The target was a bacterial reverse transcriptase-like protein, or possibly one domain of it. The site examined here combined a helical surface with neighbouring strands and loops, and the binder was a nanobody (VHH).

Target sequence: MPRNFLLYADGGSRGNPGEAAFGAVISESGKLVAELSERIGVATNNVAEYSGLIAGLRAIHQLDPEAQVLARMDSKLIVEQMSGNWKIKNHMQIP

Starting nanobody: EVQLVESGGGVVQPGGSLRLSCVASRIISSVDYMAWYRQTPGNQRDWLATIDINAPPAYADSVKGRFTVSRDNAKNTVYLQMNSLRPEDTALYYCRDLIGGYWGQGTLVTVSS

Predicted complex (target, then binder):
Amino acid sequence: MPRNFLLYADGGSRGNPGEAAFGAVISESGKLVAELSERIGVATNNVAEYSGLIAGLRAIHQLDPEAQVLARMDSKLIVEQMSGNWKIKNHMQIP
Amino acid sequence: EVQLVESGGGVVQPGGSLRLSCVASRIISSVDYMAWYRQTPGNQRDWLATIDINAPPAYADSVKGRFTVSRDNAKNTVYLQMNSLRPEDTALYYCRDLIGGYWGQGTLVTVSS
């Protein structure tokens, strides 16, 4: 059976653009599985947020390539089904 | 697999110029959100410049006015034009795909008299 993960991803910058970072928290069945964070230099808020989402999805794919993921990014809710062919640069619409 | 390849580094005298290139390959479909960094031994990577199509290019104070970023989407390539080079610009220069988090392997720039 595929594993189910909850991913909370966030990112921001001091100014837009400005010094930026992202964070991601991954849980499974209410338990913490991983925490990620990274400073990325000067970027926009939007770039930081999506970078956090991609980092979180990549980490989950390494844990279970067939995982079901419910992701939250600020106010957005994203459902993602992993597969063995899933690639890191899946095209998400960047505003 | 290598996703970003920097080139154009070399040895140059103070006051000289170099143009660095960063070619993005197949998993990186556009160069809309890219950045340049540099690193000296024993130090963390320092941010230099950012391309974000939703904003004007941004530059670190140490390179503003001397370095210019640009891109050519048709060639999936970003550039760093470096003018008025100084010995303190000696470093390993990296490009980065900001969304995907990929780094290149770096190209060495040495500025010496």
């Amino acid at each position: 059976m595929p594993r189910n993960f909850l991913l909370y991803a966030d990112g921001g910058s001091r100014g837009n653009p400005g010094e930026a970072a992202f964070g991601a928290v991954i849980s499974e069945s209410g338990k913490l599985v991983a925490e990620l964070s990274e400073r990325i230099g000067v970027a926009t808020n939007n770039v930081a947020e999506y970078s956090g989402l991609i980092a979180g999805l990549r980490a989950i794919h390494q844990l279970d390539p067939e995982a079901q993921v419910l992701a939250r990014m600020d106010s957005k809710l994203i459902v993602e089904q992993m597969s063995g062919n899933w690639k890191i640069k899946n095209h998400m619409q960047i505003p | 697999e290598v996703q970003l390849v920097e080139s154009g580094g070399g040895v140059v005298q103070p006051g000289g110029s170099l143009r660095l290139s960063c070619v993005a390959s197949r998993i990186i479909s556009s160069v809309d959100y890219m950045a340049w960094y540099r690193q000296t031994p024993g130090n963390q990577r320092d941010w230099l410049a950012t391309i974000d199509i939703n904003a004007p290019p941004a530059y670190a104070d140490s390179v503003k006015g001397r370095f210019t970023v640009s891109r050519d989407n048709a060639k999936n390539t970003v550039y760093l034009q470096m003018n008025s080079l100084r010995p303190e610009d000696t470093a390993l220069y990296y490009c980065r795909d900001l969304i995907g988090g990929y780094w290149g392997q770096g190209t060495l720039v040495t500025v010496s008299s």

Residues were numbered sequentially along each chain, without an antibody numbering scheme. All structures and binding outcomes described here were computed, and none was measured. Each step applied substitutions to the nanobody ranked best so far, called the working design.

Compared with the starting design, T50S+A55R was predicted to bind less well. These CDR2 substitutions removed a methyl group at one position and added a long, charged side chain at the other. Neither nanobody could be placed reliably on the target, so contacts offered no explanation.

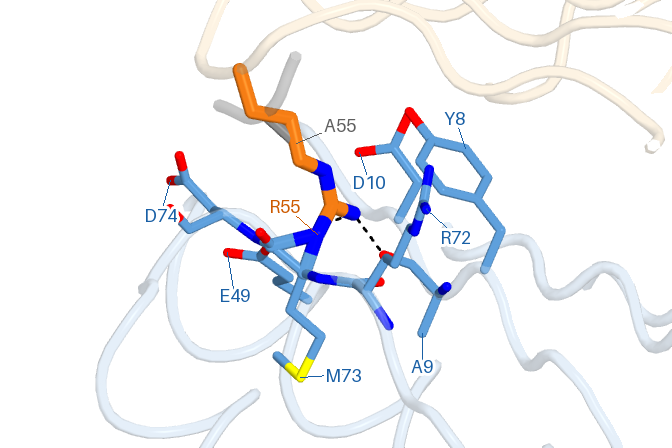
A55R near target Y8, D10 and E49, with the old binder laid onto the new pose; in close-ups the old side chain is gray, the new one orange and target residues blue. In every panel, a dashed line is a polar contact in that particular model; the text follows the consensus of the predictions, so the two can differ.

S29Y+G100W was a likely setback. It added aromatic bulk to CDR1 and CDR3, but the binding position remained uncertain and neither ring could be assigned a partner.

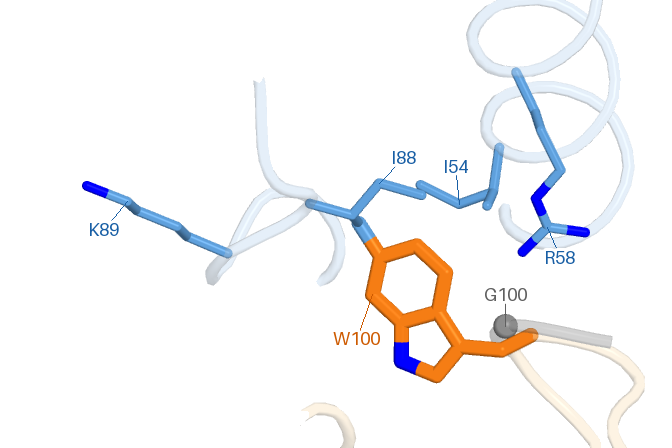
G100W with target I54, R58, I88 and K89.

With I99L, predicted binding weakened. The substitution only moved the branch point of a hydrophobic CDR3 side chain, and there was again no dependable complex to interpret.

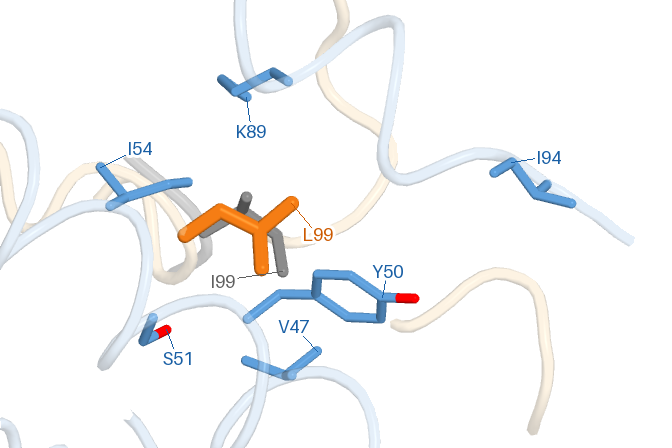
I99L with target V47, Y50, I54 and I94.

Set against the starting design, N54W+L98I ranked lower in the predictions. A polar CDR2 residue became a large aromatic one, and a CDR3 leucine became its isomer. The placement stayed unresolved, and the two effects could not be separated.

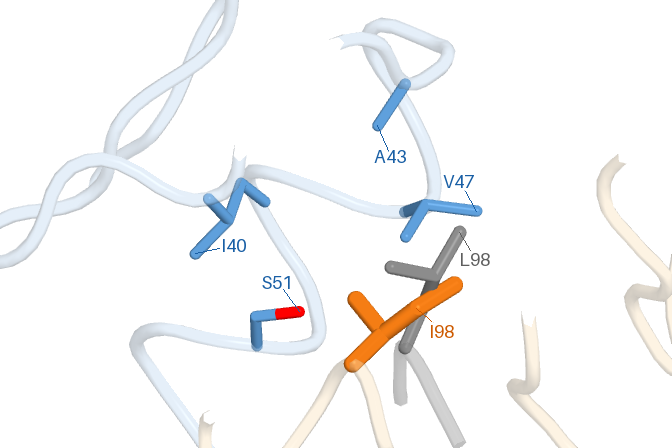
L98I with target I40, A43, V47 and S51.

I27D+D52N was probably a loss as well. It introduced a negative charge in CDR1 and removed one from CDR2 without yielding a credible interface, so the starting sequence remained the working design.

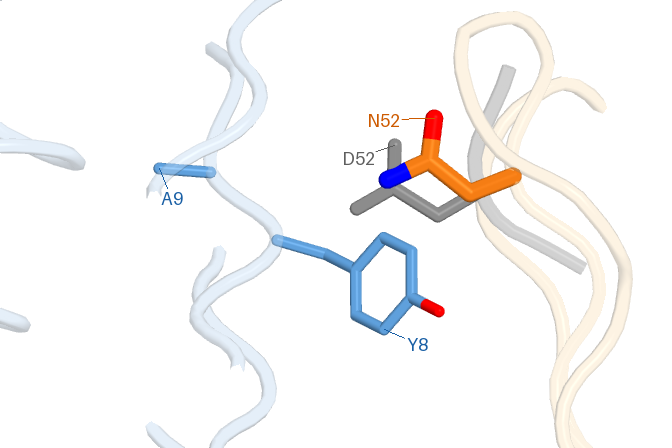
D52N near target Y8 and A9, with the old binder laid onto the new pose.

With P57N+G100M, predicted binding improved, and a defined complex emerged. In CDR3, M100 lay against target I54 while its backbone formed a hydrogen bond with target R58. In CDR2, N57 had no consistent partner. The flexible, nonpolar methionine plausibly suited the helical surface, but replacing the proline could have helped indirectly by freeing the CDR2 backbone, so neither could take sole credit. Both were carried forward.

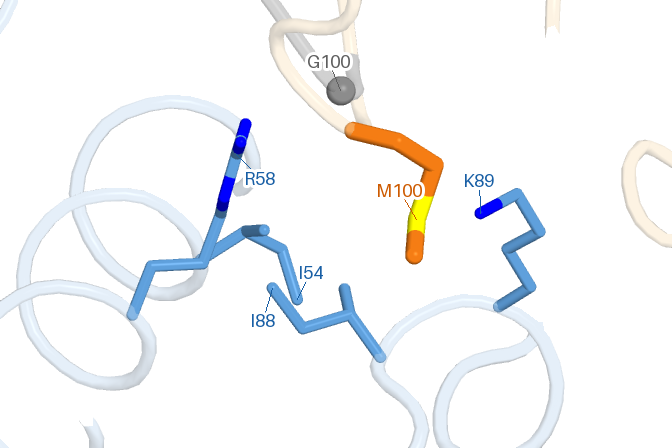
G100M with target I54, R58, I88 and K89.

Tested against this new working design, I99L again gave weaker predicted binding. Binder I99 had nestled among target V47, Y50 and I94, whereas the leucine variant lost its defined placement. Since the two residues are equal in size and similarly hydrophobic, this patch appeared sensitive to side-chain shape.

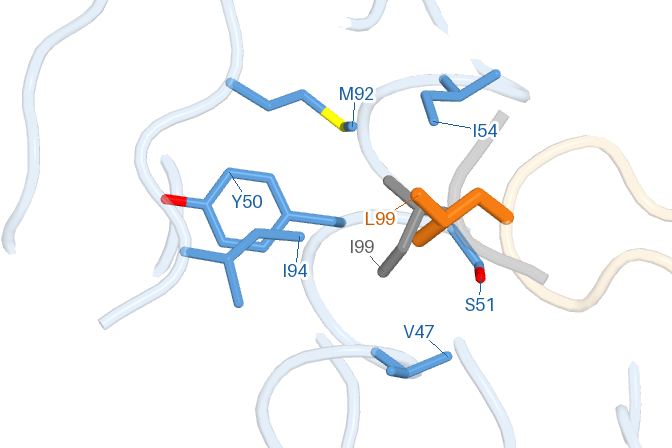
I99L with target V47, Y50, I54 and I94.

I27V+Y33M was likely a major setback. Within CDR1, I27 had made no lasting contact, but Y33 had rested on target V47 and hydrogen-bonded to the backbone of target P95. The variant could not be positioned with confidence. Loss of the polar ring at position 33 was the more evident suspect, although the pairing left this unproven.

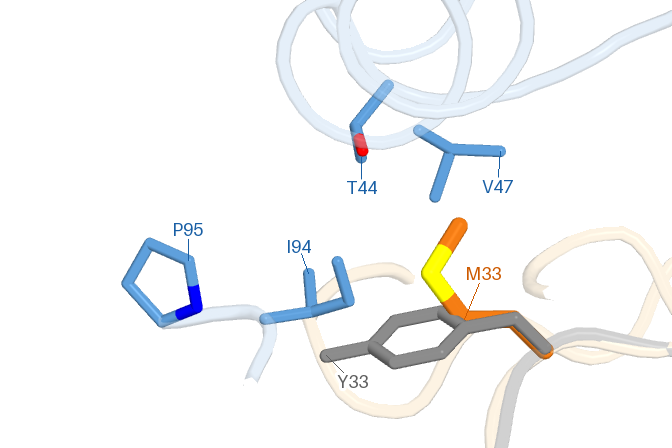
Y33M with target T44, V47, I94 and P95, the variant laid onto the earlier design's pose.

With R96L+G101P, modelled binding weakened sharply and no reliable arrangement remained. Binder R96 had formed a salt bridge with target E38, which leucine cannot do. Binder G101 had only grazed target R58, but proline would restrict the CDR3 backbone there. Either change could have accounted for the decline.

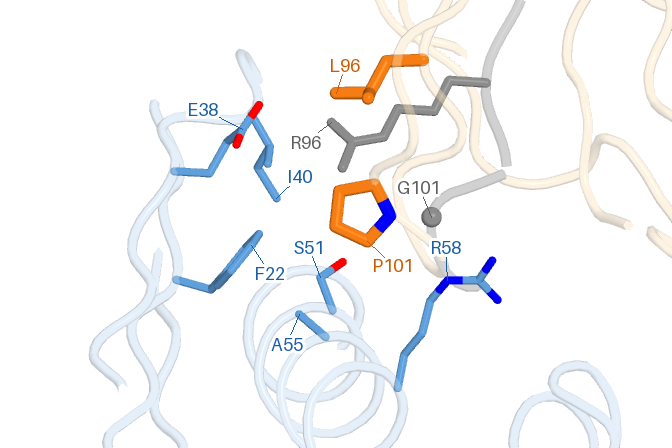
R96L+G101P with target F22, E38, I40 and R58.

Relative to the working design, I28W was predicted to be worse. This CDR1 isoleucine had no steady partner on the target, yet the tryptophan variant lacked a convincing binding position. No lost side-chain contact explained this, though the larger residue may have disturbed the loop.

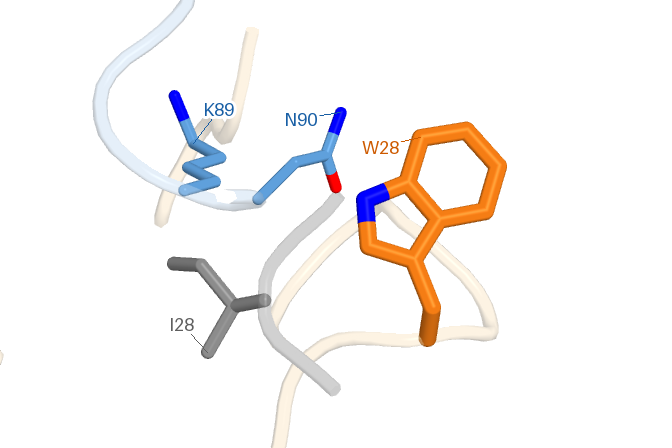
I28W near target K89 and N90, the variant laid onto the earlier design's pose.

L98F+Y102V was expected to be a severe setback. In CDR3, L98 had lain against target V47 with its backbone hydrogen-bonded to target S51, and Y102 had leaned on target R58. The variant had no well-defined complex. Phenylalanine may have crowded the close approach to the helix, although the smaller residue at position 102 could also have contributed.

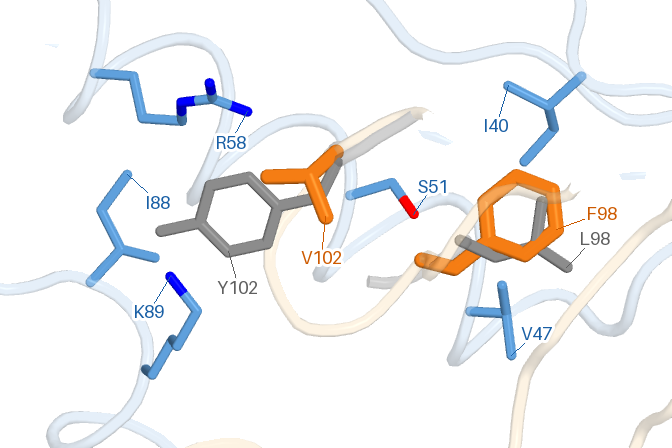
L98F+Y102V with target I40, V47, S51 and R58.

With Y102H, predicted binding held about steady. Histidine exchanged the tyrosine's packing against target R58 for a hydrogen bond to the same residue, and binder N54 gained a hydrogen bond to the backbone of target P95. These polar contacts brought no clear advantage, perhaps because they competed with water, and the substitution was not retained.

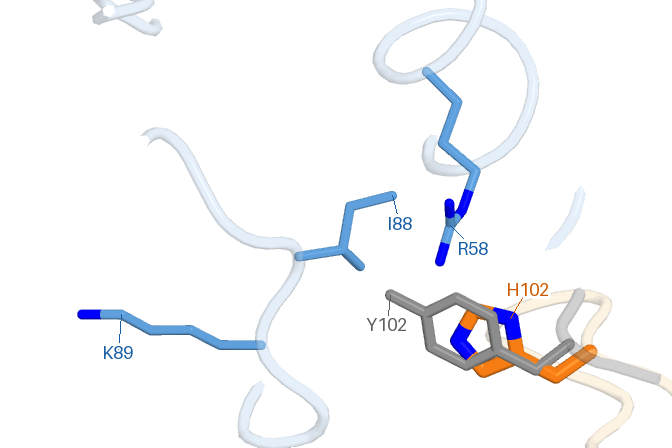
Y102H with target R58, I88 and K89.

Compared with the working design, Y33H+Y102I was predicted to bind better. Binder H33 kept the contact with target V47 but lacked the tyrosine's hydrogen bond to P95, and binder I102 only brushed target R58. Binder D52 also lost contact with target T44, and the M100 backbone lost its bond to R58. The contacts therefore did not explain the gain, which could not be assigned to either substitution, but they suggested that tyrosine was dispensable at both positions. The pair entered the working design.

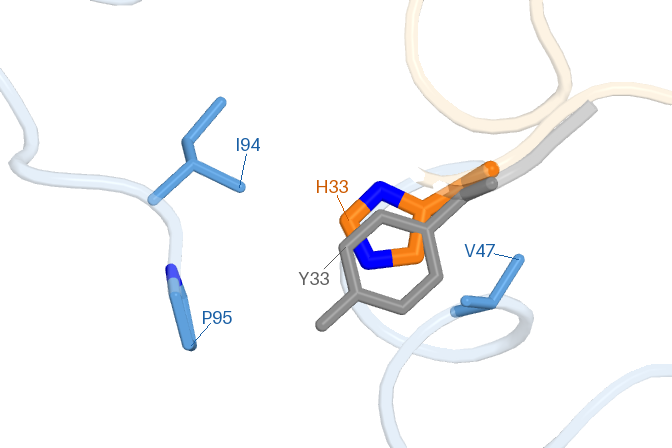
Y33H with target V47, I94 and P95.

M100I was likely a large step backward. Binder M100 by now rested against target I88, and isoleucine touched the same residue, so no change of partner accounted for the drop. Isoleucine branches next to the backbone and may have fitted less comfortably than the slender, adaptable methionine.

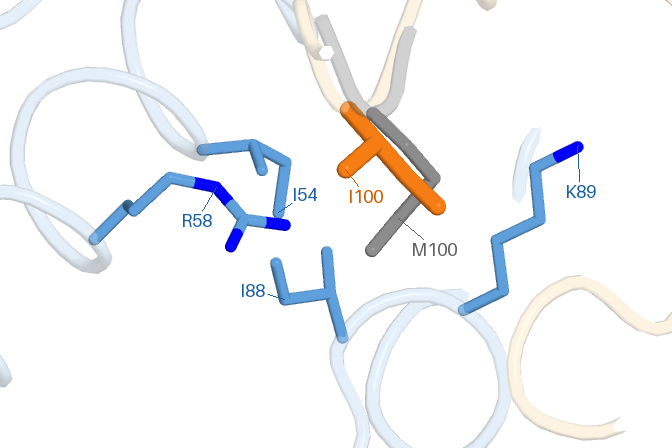
M100I with target I54, R58, I88 and K89.

With I99F, predicted binding fell markedly. Phenylalanine preserved the contacts with target V47 and Y50 but met target I54 in place of I94. Together with the leucine results, this suggested that the patch favored the compact shape of isoleucine and that hydrophobicity alone was insufficient.

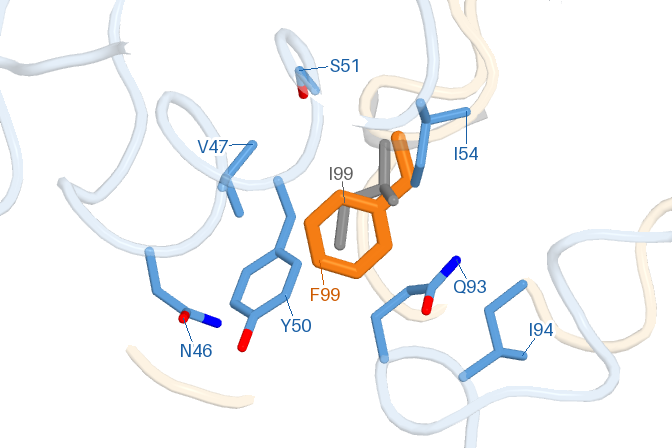
I99F with target V47, Y50, I54 and I94.

Set against the working design, A55I improved predicted binding. This CDR2 residue touched target P17 both before and after the change. The larger aliphatic side chain probably covered more of the nonpolar proline ring. Because it was made alone, the substitution could be credited with the gain, and it was carried forward.

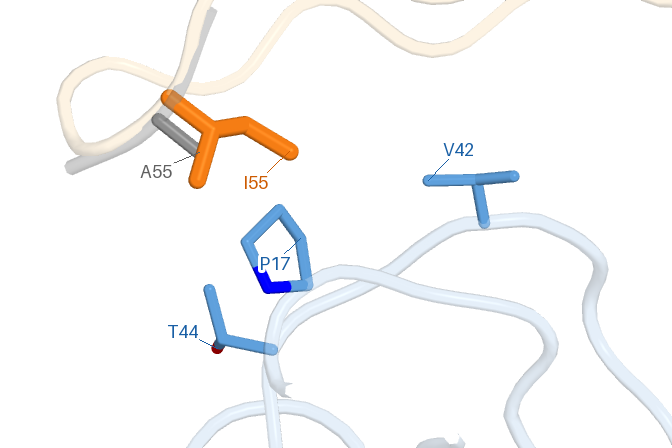
A55I with target P17, V42 and T44.

I55G+R96P was likely a heavy loss, and it left the complex undefined. Glycine removed the side chain that had met target P17, while proline removed the charge that had paired with target E38. Both changes also altered backbone flexibility, and their contributions could not be distinguished.

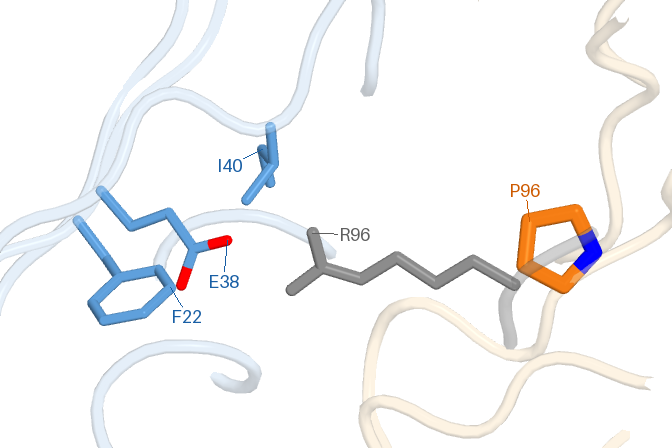
R96P with target F22, E38 and I40.

With I28S+R96I, computed binding weakened greatly and the placement was again uncertain. Binder I28 had made only glancing contact with target K89, whereas R96 had supplied the salt bridge to target E38. Every replacement of R96 had now accompanied a large decline, which pointed to the importance of that charge pair, although none was tested alone.

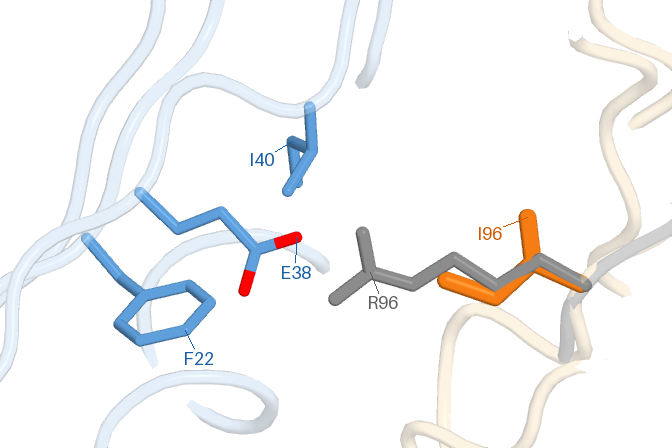
R96I with target F22, E38 and I40, the variant laid onto the earlier design's pose.

Relative to the working design, T50G was predicted to be far worse. Binder T50 in CDR2 had hydrogen-bonded to the backbone of target V42, and the glycine variant had no dependable placement. Losing the hydroxyl group and loosening the local backbone were both plausible causes. The earlier serine variant had kept a hydroxyl, but it was paired with A55R in an unresolved complex and could not settle the question.

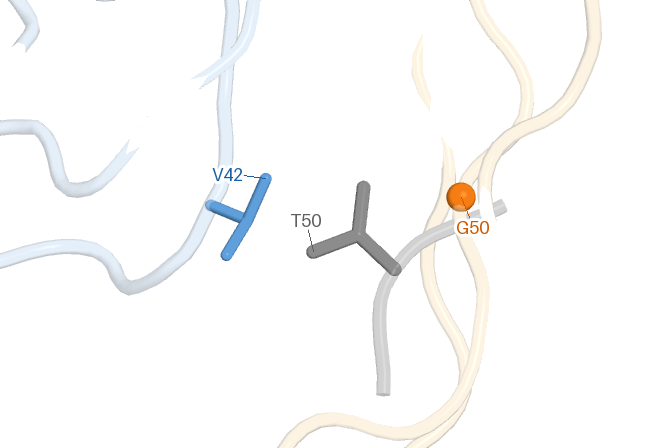
T50G with target V42.

The best design overall thus carried Y33H+A55I+P57N+G100M+Y102I. Its predicted binding was far better than that of the start, although its interface was modelled with only moderate confidence.

Final nanobody: EVQLVESGGGVVQPGGSLRLSCVASRIISSVDHMAWYRQTPGNQRDWLATIDINIPNAYADSVKGRFTVSRDNAKNTVYLQMNSLRPEDTALYYCRDLIMGIWGQGTLVTVSS

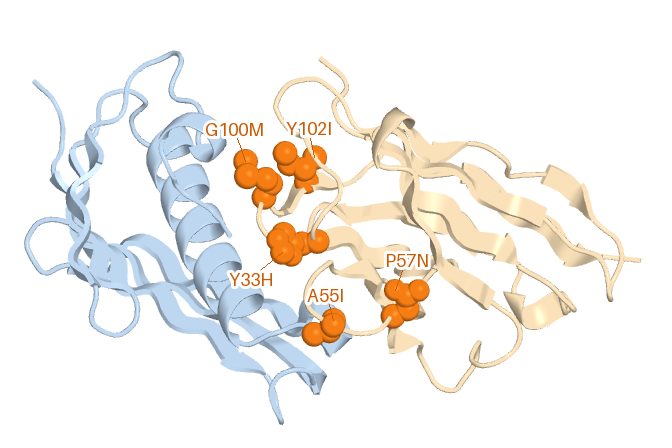
The whole final complex, with the target in pale blue, the binder in pale orange and side chains that differ from the start as orange spheres.

Taken together, the predictions favored a binder that covered the target's helical surface with well-shaped nonpolar side chains. In CDR3, this meant leucine at position 98 against target V47, with its backbone bonded to S51, isoleucine at 99 against target V47 and I94, and flexible methionine at 100 against target I88 and K89. Position 102, beside target R58, was more permissive and accommodated tyrosine, histidine or isoleucine. A polar ring appeared to suit binder position 33, where histidine met target V47 and, in the final model, hydrogen-bonded to the P95 backbone. At binder position 55, isoleucine was preferred to alanine against target P17.

Along the target's strands, the models favored arginine at binder position 96 opposite E38 and threonine at 50 to bond with the V42 backbone. Framework residue Y37 lay against target I40 and bonded to its backbone, framework W47 covered target G41 and V42, and binder A58 also touched V42, though none of these binder residues was varied. The predictions argued against leucine or phenylalanine at binder position 99, isoleucine at 100, tryptophan at 28 and glycine at 50, and, on the evidence of paired substitutions, against removing the positive charge at 96.